# Editing a minibinder against a Pyramidobacter cupin domain protein

The target is a cupin domain-containing protein from Pyramidobacter, possibly just one domain of it.

Target sequence: MIRRGTEIASSRVENFKGGTGALLSCEILAPGEMGGHGRKFGLTTLEPGASIGTHAHAGDSETYYILKGSARYNDNGTWVDVAEGDMMHCPDGESHGIANSGDGPLQFVALILYTETKKQ

Starting binder: GVSMEVYEELKKLLEDYYAGKILLDYHGIKQLLKDNGLSKKAQAKFSQLMGIASYMDRDEALEELERIYNEMNQ

In silico complex, binder last:
């Protein structure tokens, strides 16, 4: 299967997880395309000043990989500066959040994998 | 309030989406809600749910859909 960039679904989401501003979510794979192994494989864009609020994972884990920009990342209550090329992984049972600290767009890949494979 | 027909259509879209049968057409969904005469509040709540579906699992999304439907029909 090949999905052209003009066919890739995107949505605008306000105040995600109690964060500020909006994000643009672009799906690389939809949840139903992940074979019960995960629920998120996508490209997320945060405008300057926008954030995803700090949240916990239960039954799954999340990985961000930064393609562009710089951010502040909350790792279980510890805020750390992160930038292009950095990878952040939040294991099952832990919490994280991310805020765009730069002057331009922050773009990262987001991957959510289930700890145990789910039948959808 | 929101009609049963609109609720059932949104439910089918989510079920098919999580089953991998379709992708969500966010602009088409917004137009569907508008064409069926939903209040601005209902349009916003359903549109927000459909926009964040990629961050939810199937049961979570269907539960939230029902919650919004019941809220809008109080």
């Amino acid at each position: 299967m090949i999905r052209r960039g003009t066919e890739i679904a995107s949505s605008r989401v306000e105040n995600f997880k109690g964060g500020t501003g909006a994000l643009l979510s672009c799906e690389i794979l939809a949840p139903g395309e992940m074979g019960g192994h995960g629920r998120k494989f996508g490209l997320t864009t945060l405008e300057p000043g926008a954030s995803i609020g700090t949240h916990a994972h239960a039954g799954d884990s999340e990985t961000y990989y930064i393609l562009k920009g710089s951010a502040r990342y909350n790792d279980n209550g510890t805020w750390v500066d992160v930038a292009e090329g950095d990878m952040m992984h939040c294991p099952d049972g832990e919490s994280h959040g991310i805020a765009n600290s730069g002057d331009g767009p922050l773009q990262f890949v987001a991957l959510i994998l289930y700890t145990e494979t789910k039948k959808q | 309030g929101v009609s049963m027909e609109v609720y059932e259509e949104l439910k089918k879209l989510l079920e098919d989406y999580y089953a991998g049968k379709i992708l969500l057409d966010y602009h088409g969904i917004k137009q569907l809600l508008k064409d069926n005469g939903l209040s601005k509040k209902a349009q916003a709540k359903f549109s927000q749910l459909m926009g964040i579906a990629s961050y939810m699992d199937r049961d979570e999304a269907l539960e939230e859909l029902e919650r919004i439907y019941n809220e809008m029909n109080q």

All structures here are computer models, and the effects on binding were predicted from them rather than measured.

## Trial 1: Y18F

Y18F ranked lower than the starting design, which remained the template. Y18, in the binder's first helix, had packed against target P31. Phenylalanine keeps the ring and drops only the hydroxyl, yet the variant could not be placed reliably on the target. The old contact does not explain that sensitivity.

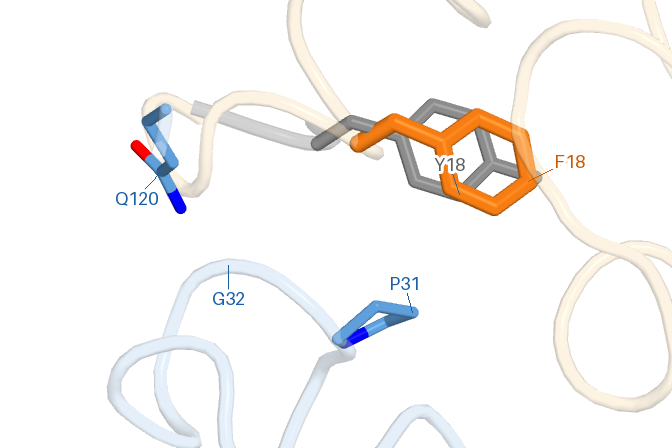
Y18F near target P31 and G32, with the old side chain in gray, the new one in orange and target residues in blue. The close-ups each come from a single predicted structure, whose polar contacts are dashed; the discussion ignores those that don't recur across predictions.

## Trial 2: Y17H + Y18F + S54K + Y55M

Y17H + Y18F + S54K + Y55M gave a predicted loss, with no dependable binding mode. Binder Y17 had hydrogen-bonded to target E27, and binder S54 to target K40, so the new lysine may have brought like charges together. Methionine also removed the ring that had rested on target F16. With Y18F included too, no one cause stood out.

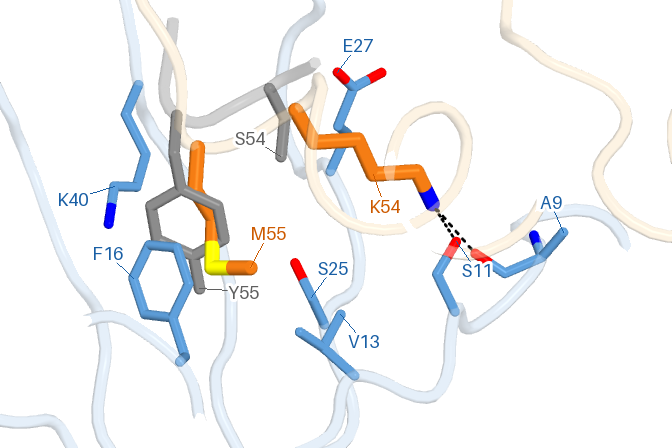
Y55M and S54K with target F16, S25, E27 and K40.

## Trial 3: L23Q + Q48H

L23Q + Q48H ranked worse, and its placement was uncertain. The binder's loop residue L23 had leaned on target R3, while Q48 in helix 3 had hydrogen-bonded to the backbone of target E14. Glutamine offers less nonpolar surface than leucine, and histidine is less flexible than glutamine, so either contact could have suffered.

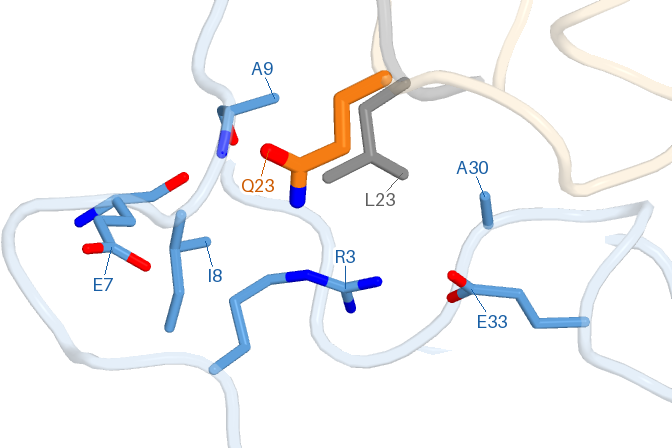
L23Q near target R3, A9 and E33.

## Trial 4: Y26F + Y55L

For Y26F + Y55L, the prediction was a loss. Y26 in binder helix 2 had covered target A9, S10 and S11. Binder Y55 had packed against target F16, S25 and K40 and hydrogen-bonded to T44, a bond leucine's side chain cannot make. That may have mattered, but the modelled complex was too uncertain to tell.

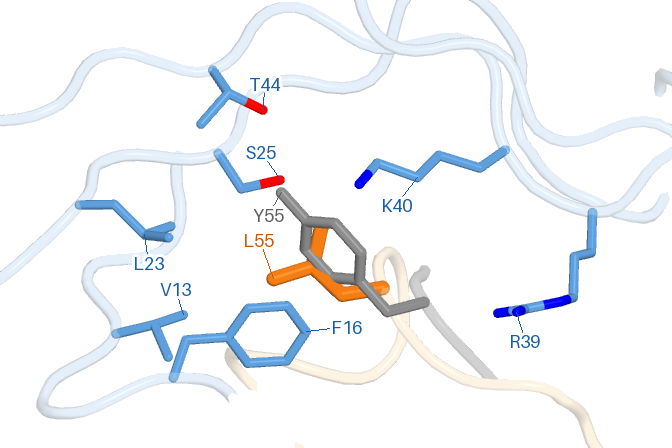
Y55L among target F16, S25, K40 and T44.

## Trial 5: L32F + Y55W

L32F + Y55W ranked higher and became the template. Binder W55 kept tyrosine's packing on target F16 and K40 and its backbone hydrogen bond to R39. It now packed against T44, reached A110 and hydrogen-bonded to S25. The larger indole plausibly filled this partly polar pocket better. Binder position 32, in helix 2, had no lasting target contact either way, though an indirect contribution cannot be excluded.

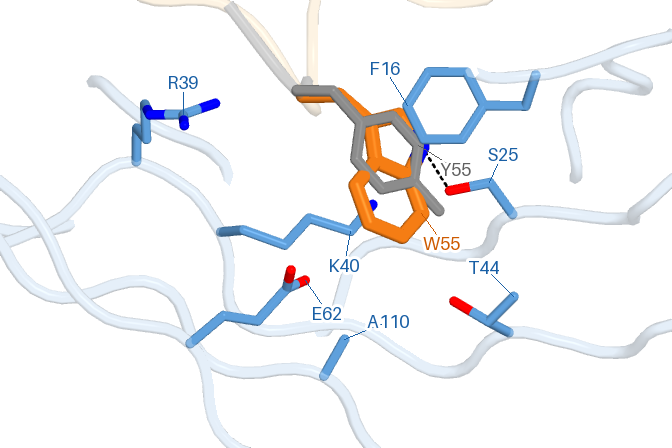
Y55W with target F16, S25, K40, T44 and A110.

## Trial 6: L23S + S54L

L23S + S54L brought a large predicted loss and no trustworthy pose. Serine at binder position 23 left little side chain to rest on target R3. In helix 3, leucine replaced the hydroxyl bonded to target K40 with nonpolar bulk beside E27, a likely poor match for these charged neighbours.

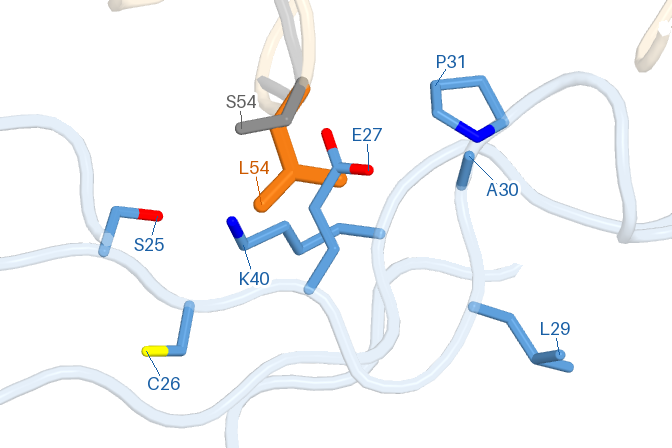
S54L near target E27, P31 and K40, with the variant overlaid on the earlier design's pose.

## Trial 7: Y26M

Y26M alone ranked far lower. Binder Y26 had lain across target A9, S10 and S11, and with methionine the binder had no well-defined position. A flexible, nonpolar chain may be a poor substitute against this small, serine-rich strand surface.

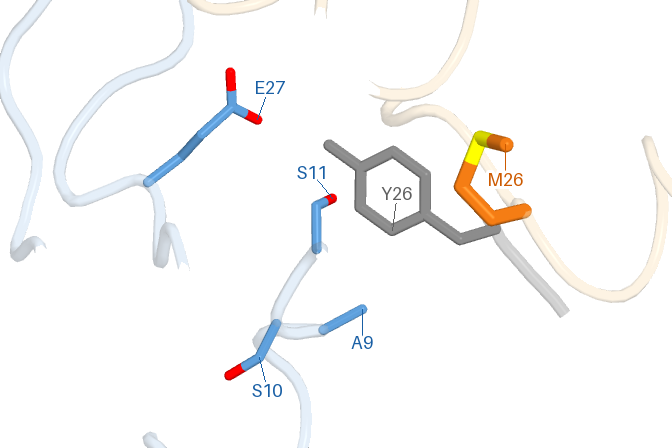
Y26M beside target A9, S10 and S11.

## Trial 8: Y17D + L23K + I52D + A53P

Y17D + L23K + I52D + A53P ranked much worse, without a credible pose. Aspartate replaced the tyrosine bonded to target E27, and lysine replaced the leucine against target R3, both risking charge repulsion. Binder I52 had packed on target V13 and F16, which short aspartate may not reach. Proline could also have distorted helix 3.

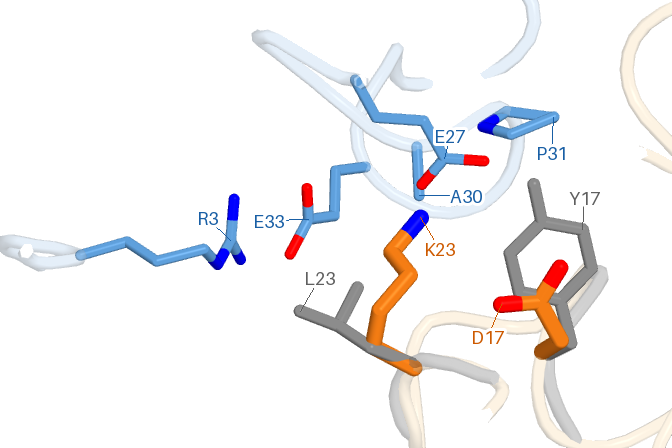
Y17D and L23K near target R3, E27 and P31, superimposed on the earlier design's pose.

## Trial 9: L23F + Q48M + M56A + D57S

A large predicted loss followed L23F + Q48M + M56A + D57S. In the template, binder D57 had formed a salt bridge with target K118 and packed on Y114, binder L23 had touched R3, and Q48 and M56 had only grazed the target. Serine removed that charge and phenylalanine enlarged the loop side chain, but no reliable pose showed which edit mattered.

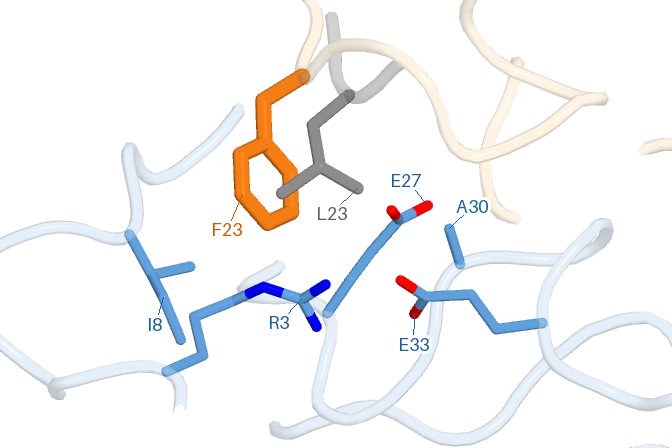
L23F near target R3, I8 and E33.

## Trial 10: Y18H + A19L + L23I + S54N

Y18H + A19L + L23I + S54N also ranked far below the template, with its docking unresolved. The edits altered the binder's contacts with target P31, R3 and K40 and added bulk where binder A19 had brushed target G32. Asparagine can hydrogen-bond like serine, but may need more room than position 54 offers.

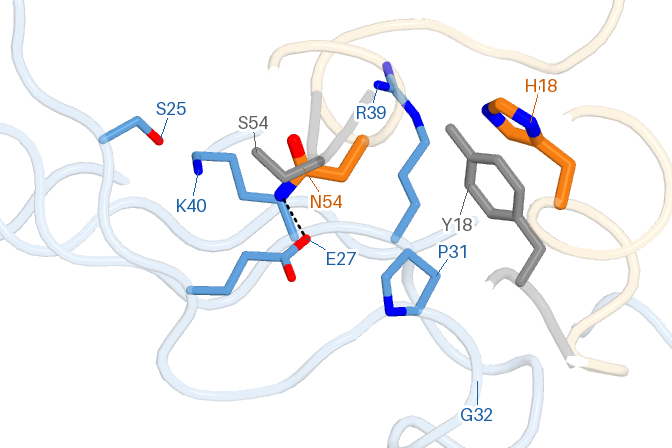
S54N and Y18H near target E27, P31 and K40.

## Trial 11: I52E

I52E produced a large predicted gain and was carried into the template. In binder helix 3, glutamate packed against target V13 and F16, just as isoleucine had. Its methylene groups can cover nonpolar surface while the carboxylate stays in water, and it suits a helix better than branched isoleucine. Still, the unchanged contacts do not account for a gain this size.

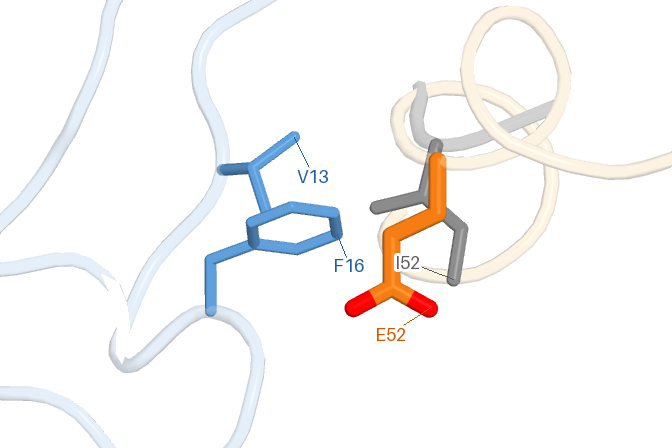
I52E against target V13 and F16.

## Trial 12: M4R + Y17M + E52I + R58M

M4R + Y17M + E52I + R58M ranked far worse. Binder M17 kept only the contact with target P31, losing tyrosine's packing on E27 and A30 and its hydrogen bond to E27. E52I undid the previous gain, while binder positions 4 and 58 stayed off the interface. New interactions, including binder S54 with target E27 and binder D57 with target R39, did not compensate.

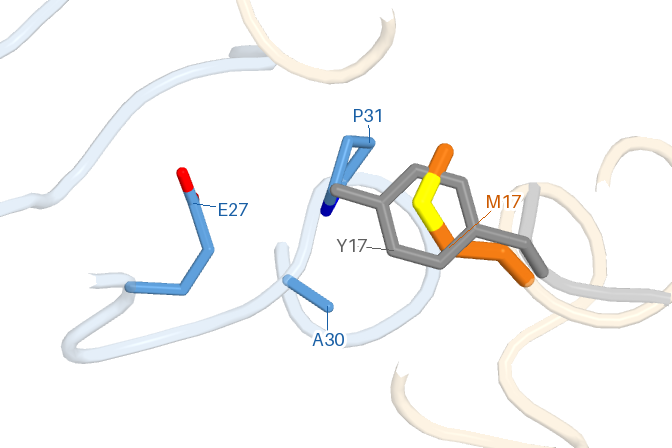
Y17M with target E27, A30 and P31.

## Trial 13: A19S + Y26F + Q48K + W55F

With A19S + Y26F + Q48K + W55F came a large predicted loss. Binder F55 still lay on target F16, S25 and K40 and picked up target L23, but lost T44 and A110, suggesting a less completely filled pocket. Binder F26 lost target A9. Meanwhile, binder K48 preserved the bond to the E14 backbone, and S19 still only skimmed target G32.

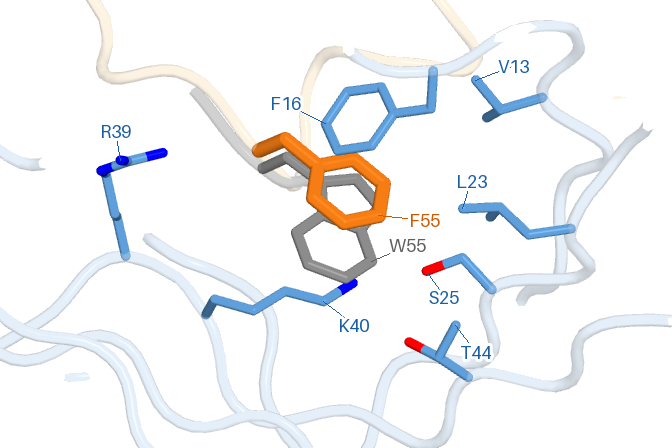
W55F among target F16, L23, K40 and T44.

## Trial 14: Y26F + Q48K + W55F + D57G

Y26F + Q48K + W55F + D57G likewise ranked much lower. The edits shared with trial 13 gave the same contacts, and binder G57 additionally gave up the salt bridge to target K118. Since both variants fell, the shared edits were the likelier cause, though their effects could not be separated.

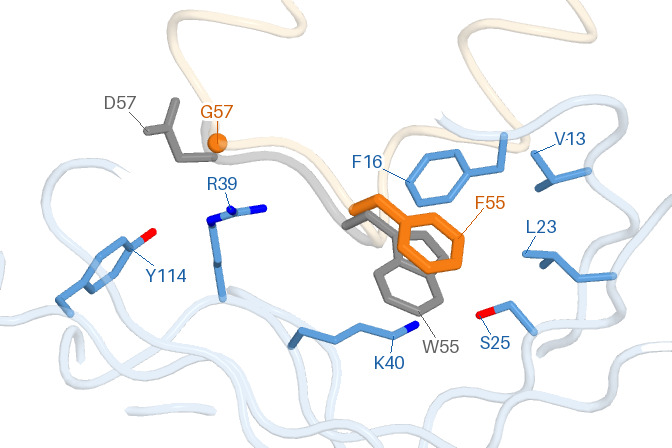
W55F and D57G with target F16, R39, K40 and Y114.

## Trial 15: Y18R + Q48H + E52R + S54N

Y18R + Q48H + E52R + S54N ranked far worse and yielded no convincing complex. Arginine replaced both the ring on target P31 and the favored glutamate over V13 and F16, making the binder considerably more positive. Q48H and S54N may also have disturbed the hydrogen bonds to target E14 and K40.

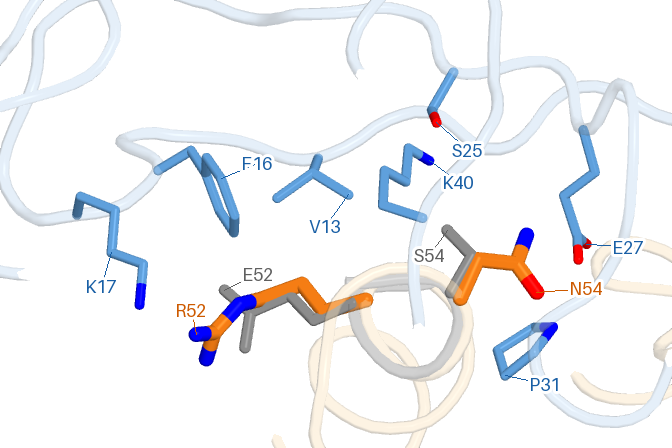
S54N and E52R near target V13, F16 and K40, with the variant placed on the earlier design's pose.

## Trial 16: H27D + Q48A + W55F + D57P

The prediction for H27D + Q48A + W55F + D57P was a large loss, with the pose in doubt. Alanine could not make Q48's hydrogen bond to target E14, phenylalanine shrank the pocket-filling ring, and proline removed the charge paired with target K118. Binder H27, in helix 2, had made no consistent target contact.

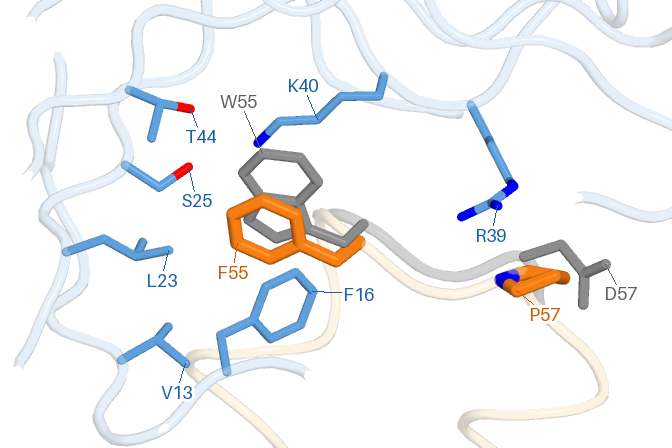
W55F and D57P near target F16, R39 and K40.

## Trial 17: Y26Q + Q48R + G51A + D57N

Y26Q + Q48R + G51A + D57N ranked higher, and all its edits joined the template. Binder R48 hydrogen-bonded to the backbone of target N15 as well as E14, as its long guanidinium-tipped chain allows. Binder A51 kept the backbone bond to target S11 and may have steadied helix 3.

Binder Q26 touched only target S11, while binder L23 gained A9. Binder N57 traded the K118 salt bridge for packing on target Y114. No edit can be credited alone, but neither the ring at 26 nor that salt bridge was indispensable in this combination.

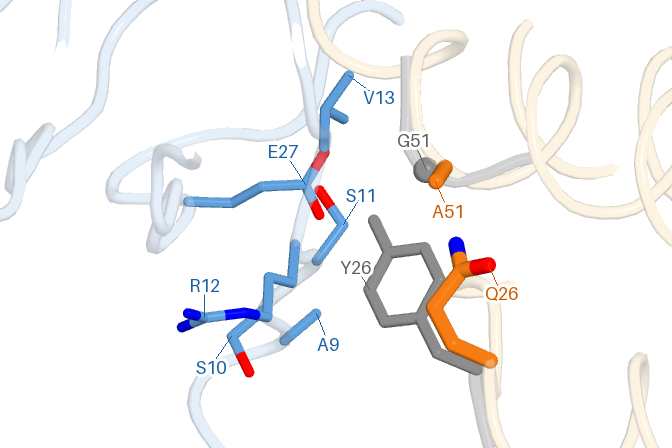
Y26Q and G51A along target A9, S10, S11 and V13.

## Trial 18: G20Q + R48P + E52L + N57I

G20Q + R48P + E52L + N57I led to a large predicted loss and an unreliable pose. Proline removed arginine's bonds to the target E14 and N15 backbone and probably disrupted helix 3. Leucine displaced the favored glutamate at 52. The other edits changed binder loop residues lying beside target G32 and Y114.

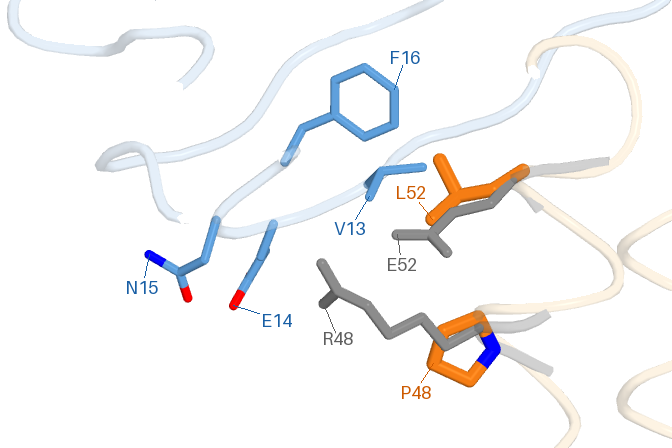
E52L and R48P near target V13, E14, N15 and F16, overlaid on the earlier design's pose.

## Trial 19: G28A + N57G

G28A + N57G ranked about level, so the template was retained. Binder position 28, in helix 2, stayed clear of the target. Binder G57 only brushed target R39 and Y114, suggesting that asparagine's packing on Y114 contributed little.

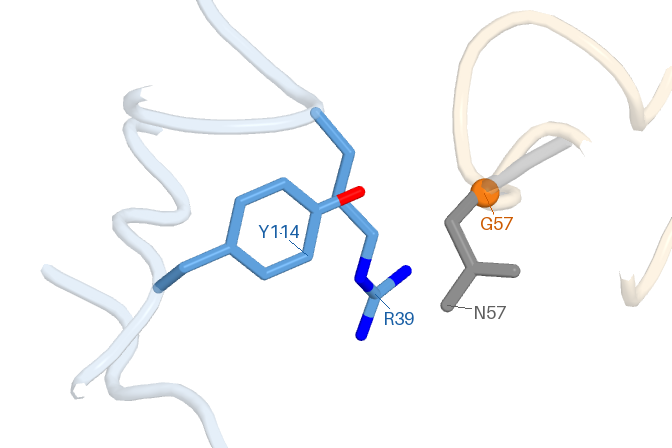
N57G beside target R39 and Y114.

## The final design and what the target favors

The best design came from trial 17 and carried Y26Q + L32F + Q48R + G51A + I52E + Y55W + D57N. It ranked far higher than the start, with a confidently modelled interface.

Final binder: GVSMEVYEELKKLLEDYYAGKILLDQHGIKQFLKDNGLSKKAQAKFSRLMAEASWMNRDEALEELERIYNEMNQ

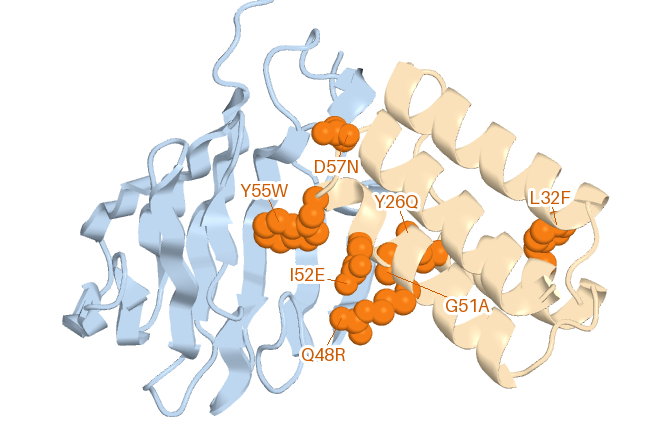
The final complex, with the target in pale blue, the binder in pale orange and side chains changed from the start as orange spheres.

The predictions favor an interface centred on binder helix 3. They prefer tryptophan at 55, filling the pocket formed by target F16, L23, S25, K40 and A110, and glutamate at 52 over V13 and F16, the only gain traced to a single edit. The best model also had a long hydrogen-bond donor at 48 for the E14 and N15 backbone, a small residue at 51 beside S11, and serine at 54 between E27 and K40.

Elsewhere on the binder, the predictions support keeping tyrosines at 17 and 18 against target E27 and P31, and leucine at 23 against R3. Position 26 accepted tyrosine or, alongside other edits, glutamine, and position 57 appeared tolerant of asparagine or glycine.

Y18F and Y26M were each predicted losses on their own. Smaller side chains at 55, larger ones at 54 and prolines in helix 3 also look best avoided, although that evidence came only from combined edits.